A helical minibinder against the flagellar protein FliL

The binder covered a largely helical surface of FliL from Cellvibrio polysaccharolyticus, together with a neighboring strand and loop. Nonpolar side chains lay there among polar and charged ones. No experiment contributed to this account: the structures and the effects on binding were all predicted by computation.

Target: MEAGNPVCQPPSRHQELCEVSIRIKSVKGWLLIAMAGCMALMAGFAQASAPAAAPDGVSYITFSPLVVNYGSGPRMKYLKAEISVRVADGATATAVQHHMPLLRNGLVMLFSQQSEEAVGSPEGKESLRQQALTAINQLIHEETGQGGVVDLFFNNLILQ

Starting binder: GWQRLRNYVIRVYRRKRSMSEEEKEQARQEAIRILQELYDEGELSEEQVRQNYYYFYELLYQQ

This is the structural model for those sequences.
Amino acid sequence: MEAGNPVCQPPSRHQELCEVSIRIKSVKGWLLIAMAGCMALMAGFAQASAPAAAPDGVSYITFSPLVVNYGSGPRMKYLKAEISVRVADGATATAVQHHMPLLRNGLVMLFSQQSEEAVGSPEGKESLRQQALTAINQLIHEETGQGGVVDLFFNNLILQ
Amino acid sequence: GWQRLRNYVIRVYRRKRSMSEEEKEQARQEAIRILQELYDEGELSEEQVRQNYYYFYELLYQQ
């Protein structure tokens, strides 16, 4: 059935990978890759907070601050979020601390998708808080089976 | 889109401890391809591509 033709394999993910590989060579894509490489060198892994001790039932875990570009308008908009979560038990506290890079990444994706209109009101900020809580709980549940992240707080939420 | 990025990030996260440096390089290249697609679709600005890549890099190498 195969004719010995040196083309990408028949309809499969390999055809998509071949096409994507070609697109990476574009001038536009090359510039983005170069910029991203430079940012990686500037990344400090500042993990300031000590892990919470095994809690007596309820504990709070504070994330390192997140600064995220949001909005789709012509002006660059940034939010700076200082976030704490309340956890119901020690197993969940351990899971949150262990999976912090995944949780931070999920929050960055969530915040990147926000429009200026969505977060410009108290109701929008409350909706964002609920979405963040849901996102964190979903990630923790998928990774560990835990469901004990009971609340999320913006200790500080600055919109510029 | 965004779901493709989310699913890919989770897959990489689950594998990262067993990945060679070559596999990590391939993962970075694939993340860039997915971010480029979001940019081409108008879902991200150039700055957001850099920012999302930064947090992907952090996730990949932080242990």

The binder had 63 residues in three helices and met the target mainly through the first and third. Each variant was made from the best design so far and compared with it.

1. R to N at position 6 and R to N at position 14, both in helix 1, were predicted to impair binding severely. The arginines had formed salt bridges with the target's E142 and E143, respectively. Asparagine is short and uncharged, so it could not replace those ion pairs. The variant could not be placed reliably on the target, and the harm could not be divided between the edits.

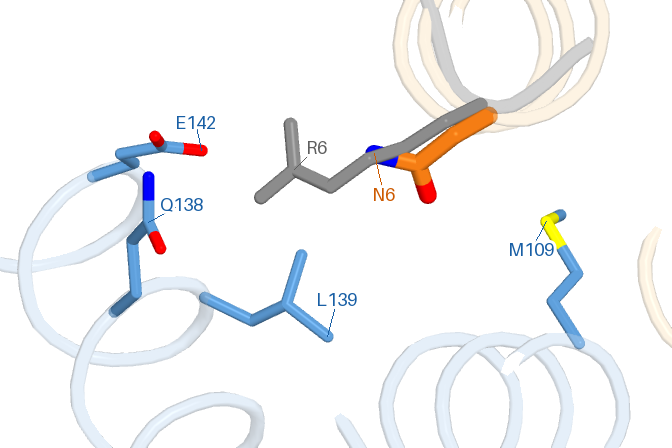
R6N near M109, Q138, L139 and E142, with the variant laid onto the earlier pose, the old side chain gray, the new one orange and target residues blue. Only one of the repeated predictions is pictured each time, with dashes for its possible hydrogen bonds; some don't hold up in repeat predictions, and the text doesn't count them.

2. With W to L at position 2 in helix 1 and E to R at position 58 in helix 3, the variant ranked far lower. Tryptophan had spread across the target's M109, S112 and Q113, whereas the smaller leucine reached only Q113. The charge reversal removed a salt bridge to the target's R104. The binder also moved, separating its R6 from the target's E142. Either edit could have been responsible.

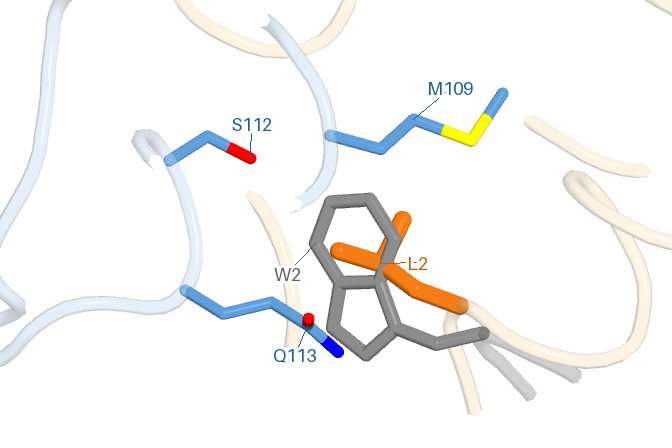
W2L beside the target's M109, S112 and Q113.

3. E to Q at position 47 and Y to V at position 55, both in helix 3, were predicted to improve binding. Glutamate had only grazed the target's M76 and Y78, while glutamine rested against N69 and M76. Valine kept tyrosine's contact with the target's V108 and exchanged L66 for N105. A neutral side chain at 47 or a compact one at 55 may have fitted better, but neither was tested alone. Both edits were carried forward.

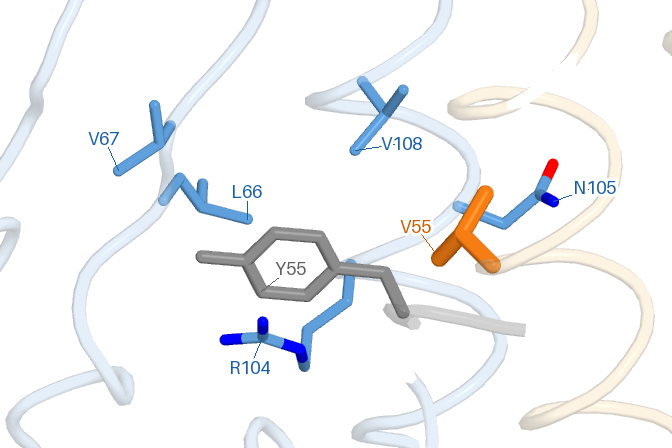
Y55V among the target's L66, V67, R104, N105 and V108.

4. R to M at position 6 gave a variant expected to be a much weaker binder. Methionine settled against the target's G106, M109 and L139, but the salt bridge to E142 was gone. The binder also repositioned, drawing its Q62 away from the target's P101. This lone edit suggested that nonpolar contact was a poor substitute for charge pairing here.

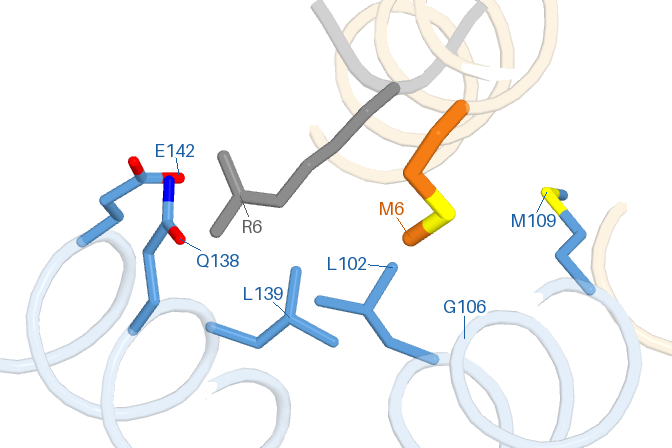
R6M with the target's G106, M109, L139 and E142.

5. Y to D at position 13 in helix 1, combined with E to I at position 58, ranked far lower. Aspartate preserved the hydrogen bond to the target's H99 and the contact with L102, but no longer lay against H99 and brought a negative charge near E143. The binder's E58 had by then only brushed the target's L41, and isoleucine found no lasting partner. Repulsion from E143 was plausible, although the binder moved and neither edit was isolated.

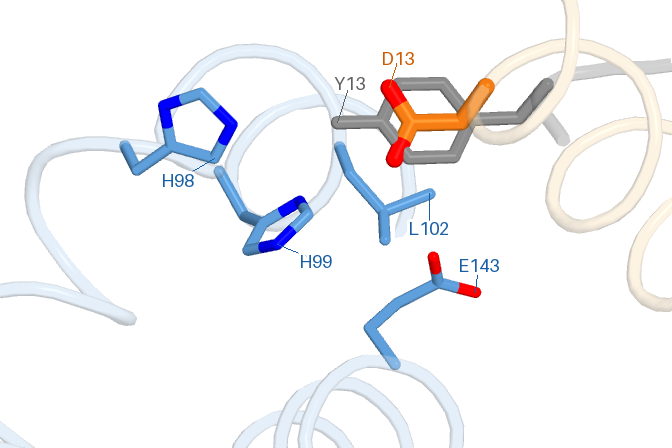
Y13D near the target's H98, H99, L102 and E143.

6. V to A at position 49 and F to Y at position 56, both in helix 3, were predicted to impair binding greatly. Valine had made no regular contact, and alanine only skimmed the target's W30. Either ring at 56 lightly touched the target's N105. These small differences explained little, but the binder shifted and its R6 lost the salt bridge to the target's E142, perhaps because packing between its own helices had changed.

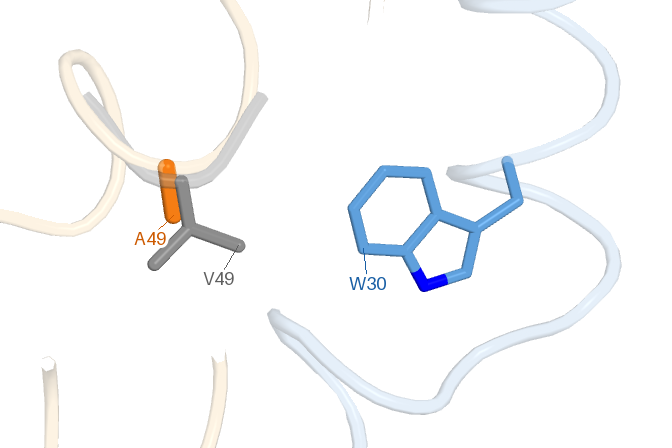
V49A near the target's W30.

7. After L to Q at position 44, in the loop before helix 3, the variant was expected to be a far weaker binder. Leucine had just reached the target's S112, and glutamine made no persistent contact. The binder settled differently, with its Q62 leaving the target's P101. So faint a contact hardly explained the result; leucine may instead have supported the binder's own nonpolar core.

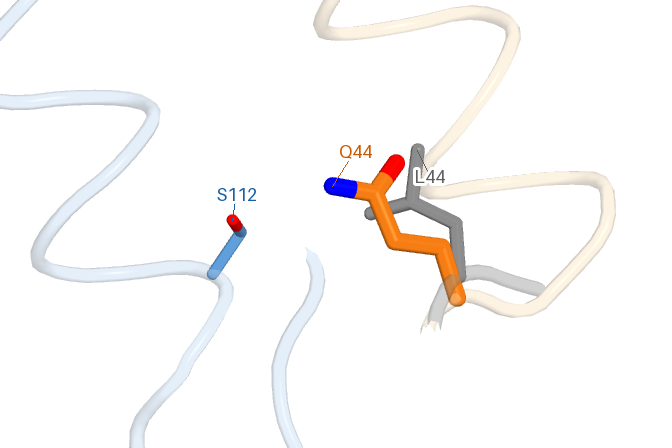
L44Q near the target's S112.

8. Y to F at position 8 in helix 1 and Q to I at position 47 ranked higher. Neither ring at 8 engaged the target consistently. Isoleucine lay against the target's N69 and M76, as glutamine had, and its hydrocarbon surface may have suited the methionine better. A benefit within the binder from losing the tyrosine hydroxyl was also possible. Both edits entered the best design so far.

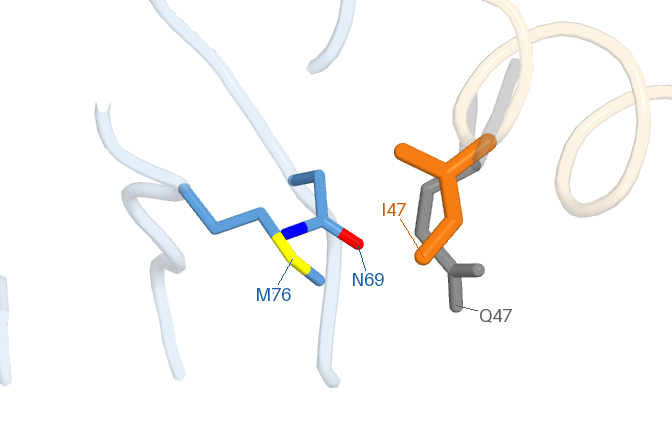
Q47I beside the target's N69 and M76.

9. N to L at position 52 in helix 3 was predicted to leave binding about the same. Asparagine had hydrogen-bonded to the target's S112, whereas leucine nestled against V108 and M109. At this border between polar and nonpolar surface, one interaction apparently compensated for the other. Asparagine was retained.

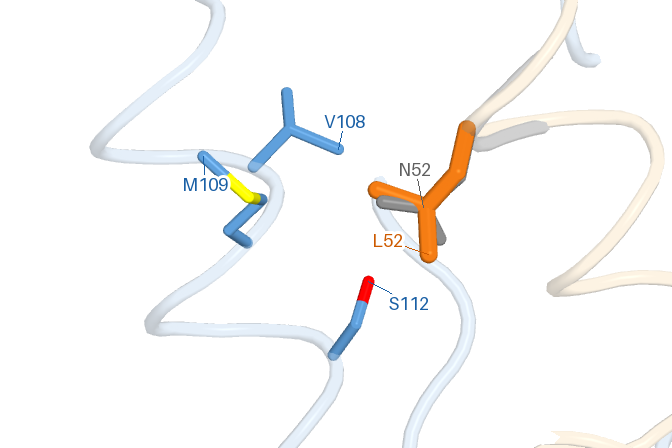
N52L with the target's V108, M109 and S112.

10. A much weaker binder was expected from V to Y at position 55 together with L to F at position 59, both in helix 3. Valine had fitted against the target's R104, N105 and V108, and leucine against P101, L102 and N105. The variant had no dependable modelled placement. Two aromatic rings a helical turn apart may have crowded the target's helix, although the starting design had accommodated tyrosine at 55 beside leucine at 59.

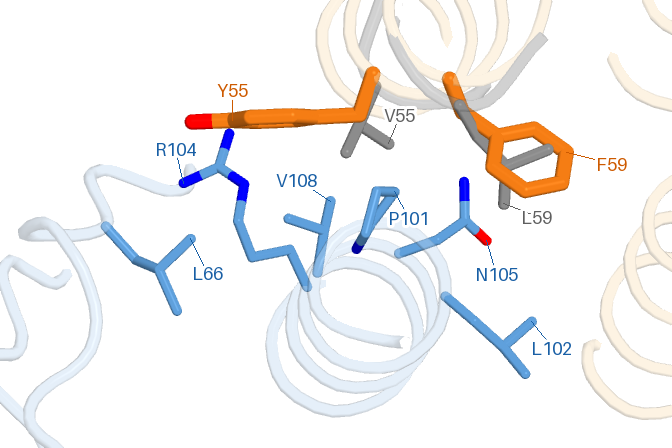
V55Y and L59F, laid onto the earlier pose, near the target's P101, L102, R104, N105 and V108.

11. The variant with I to L at position 32 in helix 2 ranked about level with the best design so far. Neither isomer held a contact with the target, and the exchange preserved size and nonpolar character. The binder's placement changed somewhat, but the edit was not kept.

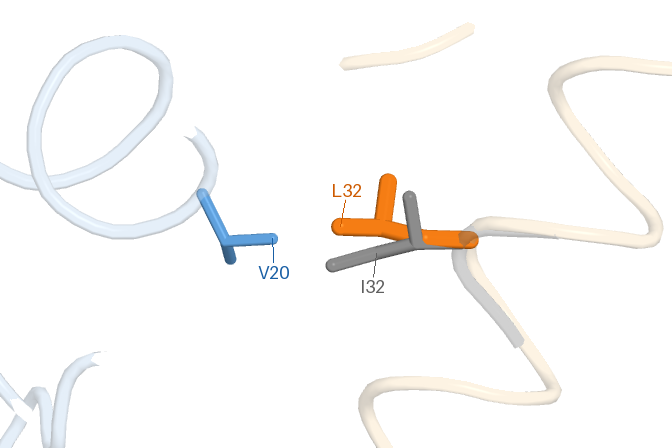
I32L with the target's V20.

12. R to L at position 6 and N to Q at position 52 were predicted to impair binding sharply. The salt bridge to the target's E142 and the hydrogen bond to S112 both gave way to contact with M109. As the binder moved, its Q51 also lost a hydrogen bond to the target's N69. Variant 4 made the missing arginine the likelier cause, though glutamine could have contributed.

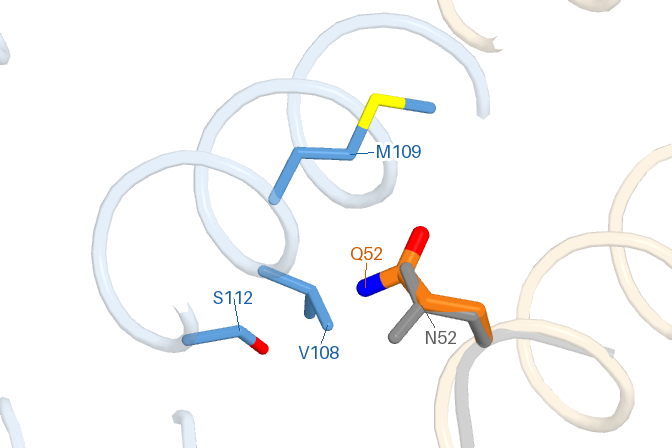
N52Q near the target's V108, M109 and S112.

13. Y to F at position 13, with Q to H at position 48 in helix 3, ranked lower. Phenylalanine lay against the target's H99, P101 and L102 but lacked the hydroxyl that had bonded to H99. Histidine kept the hydrogen bond to the backbone of the target's N69, while the one to S112 became a simple contact. Either missing bond might have mattered, as might the accompanying change in placement.

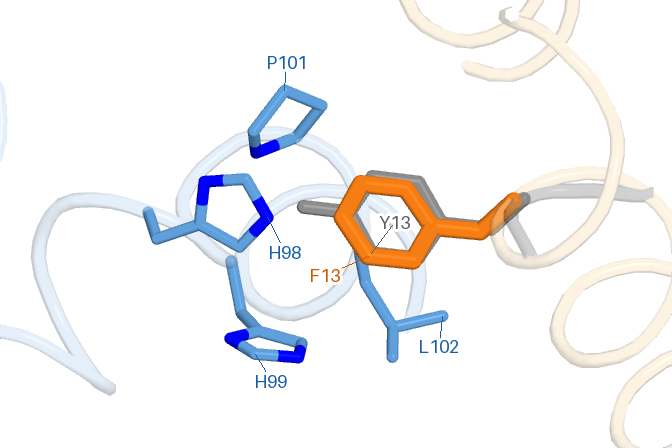
Y13F among the target's H98, H99, P101 and L102.

14. Y to E at position 13 left predicted binding essentially unchanged. Like tyrosine, glutamate hydrogen-bonded to the target's H99 and rested against H99 and L102. Neither an aromatic ring nor neutrality therefore seemed essential. Its extra methylene may have allowed a fit that aspartate missed in variant 5, though that variant carried another edit. Tyrosine stayed.

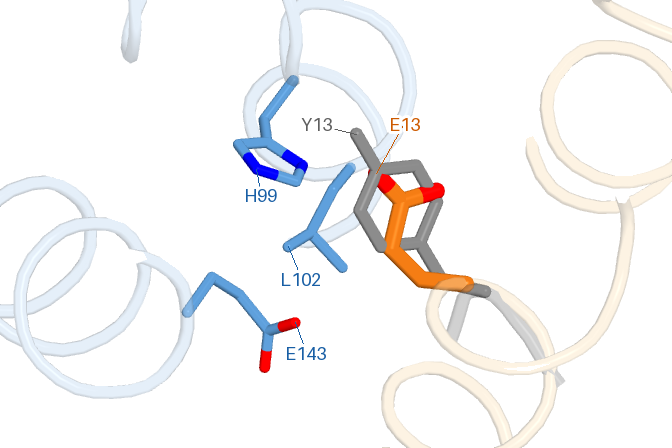
Y13E near the target's H99, L102 and E143.

15. With Y to R at position 39 in helix 2, the variant was expected to be a stronger binder. Tyrosine had touched the target's K28 in the starting design, but by this stage it had no consistent partner, and arginine gained none. The binder's placement altered, yet direct contacts did not account for the gain. The edit was carried forward.

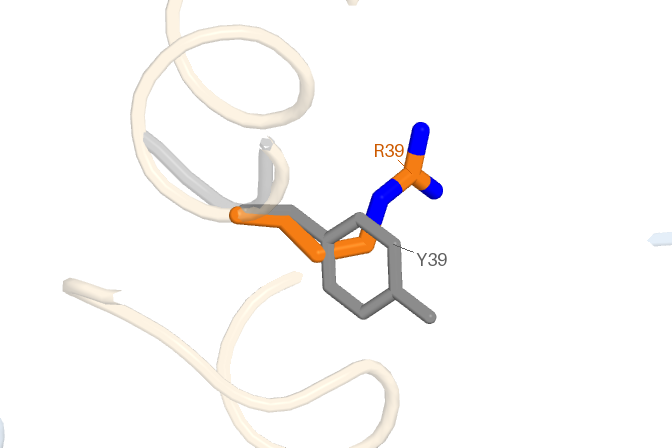
Y39R, with no target residue close enough to be drawn.

16. V to Q at position 9 in helix 1 and R to H at position 50 in helix 3 ranked far lower. Valine had lightly touched the target's L102 and N105, and glutamine formed a hydrogen bond to N105. Histidine met the target's W30, where arginine had lacked a regular partner. The added contacts did not explain the decline; the binder moved, possibly because one edit disturbed its internal packing.

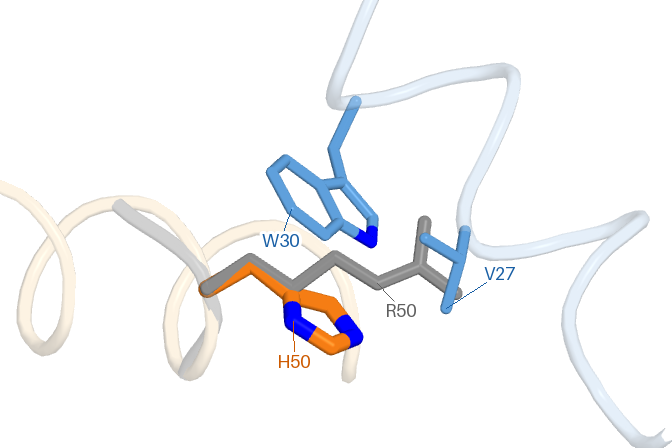
R50H near the target's V27 and W30.

The best design overall was variant 15, which ranked far higher than the start and had a confidently predicted interface. It carried F8, R39, I47 and V55.

Final binder: GWQRLRNFVIRVYRRKRSMSEEEKEQARQEAIRILQELRDEGELSEIQVRQNYYVFYELLYQQ

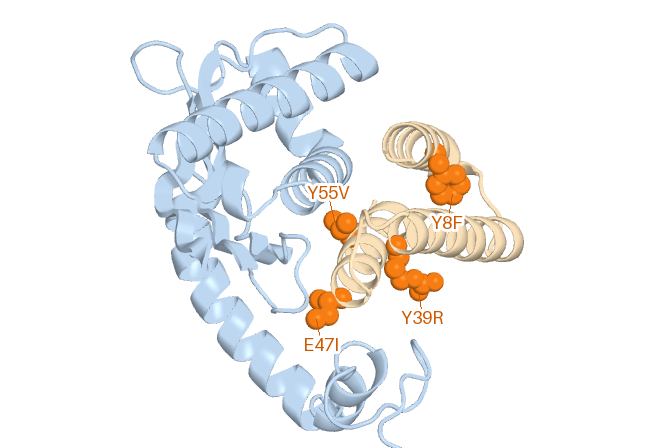
The final complex, with the target pale blue, the binder pale orange and the side chains that differ from the start as orange spheres.

In helix 1, the predictions favored arginines facing the target's E142 and E143, most clearly at position 6, where every neutral replacement came with a large predicted loss. The binder's W2 and L5 covered the target's M109, and its I10 met L139. Position 13 suited tyrosine or glutamate, each able to hydrogen-bond to the target's H99 while lying against it and L102.

In helix 3, the predictions favored aliphatic side chains: I47 against the target's M76, and V55 and L59 along the helix from P101 to V108. These preferences came from paired edits. The binder's Q48 and Q51 supplied amides that bonded to the target's backbone around N69, while position 52 accepted asparagine or leucine. Away from the interface, arginine was preferred to tyrosine at 39 for reasons that remained unclear.

The predictions argued against removing the charge at 6, placing aromatic rings at both 55 and 59, and replacing L44 with polar glutamine. They also suggested caution with residues that scarcely met the target, since editing those could move the whole binder, and new contacts did not reliably mean stronger predicted binding.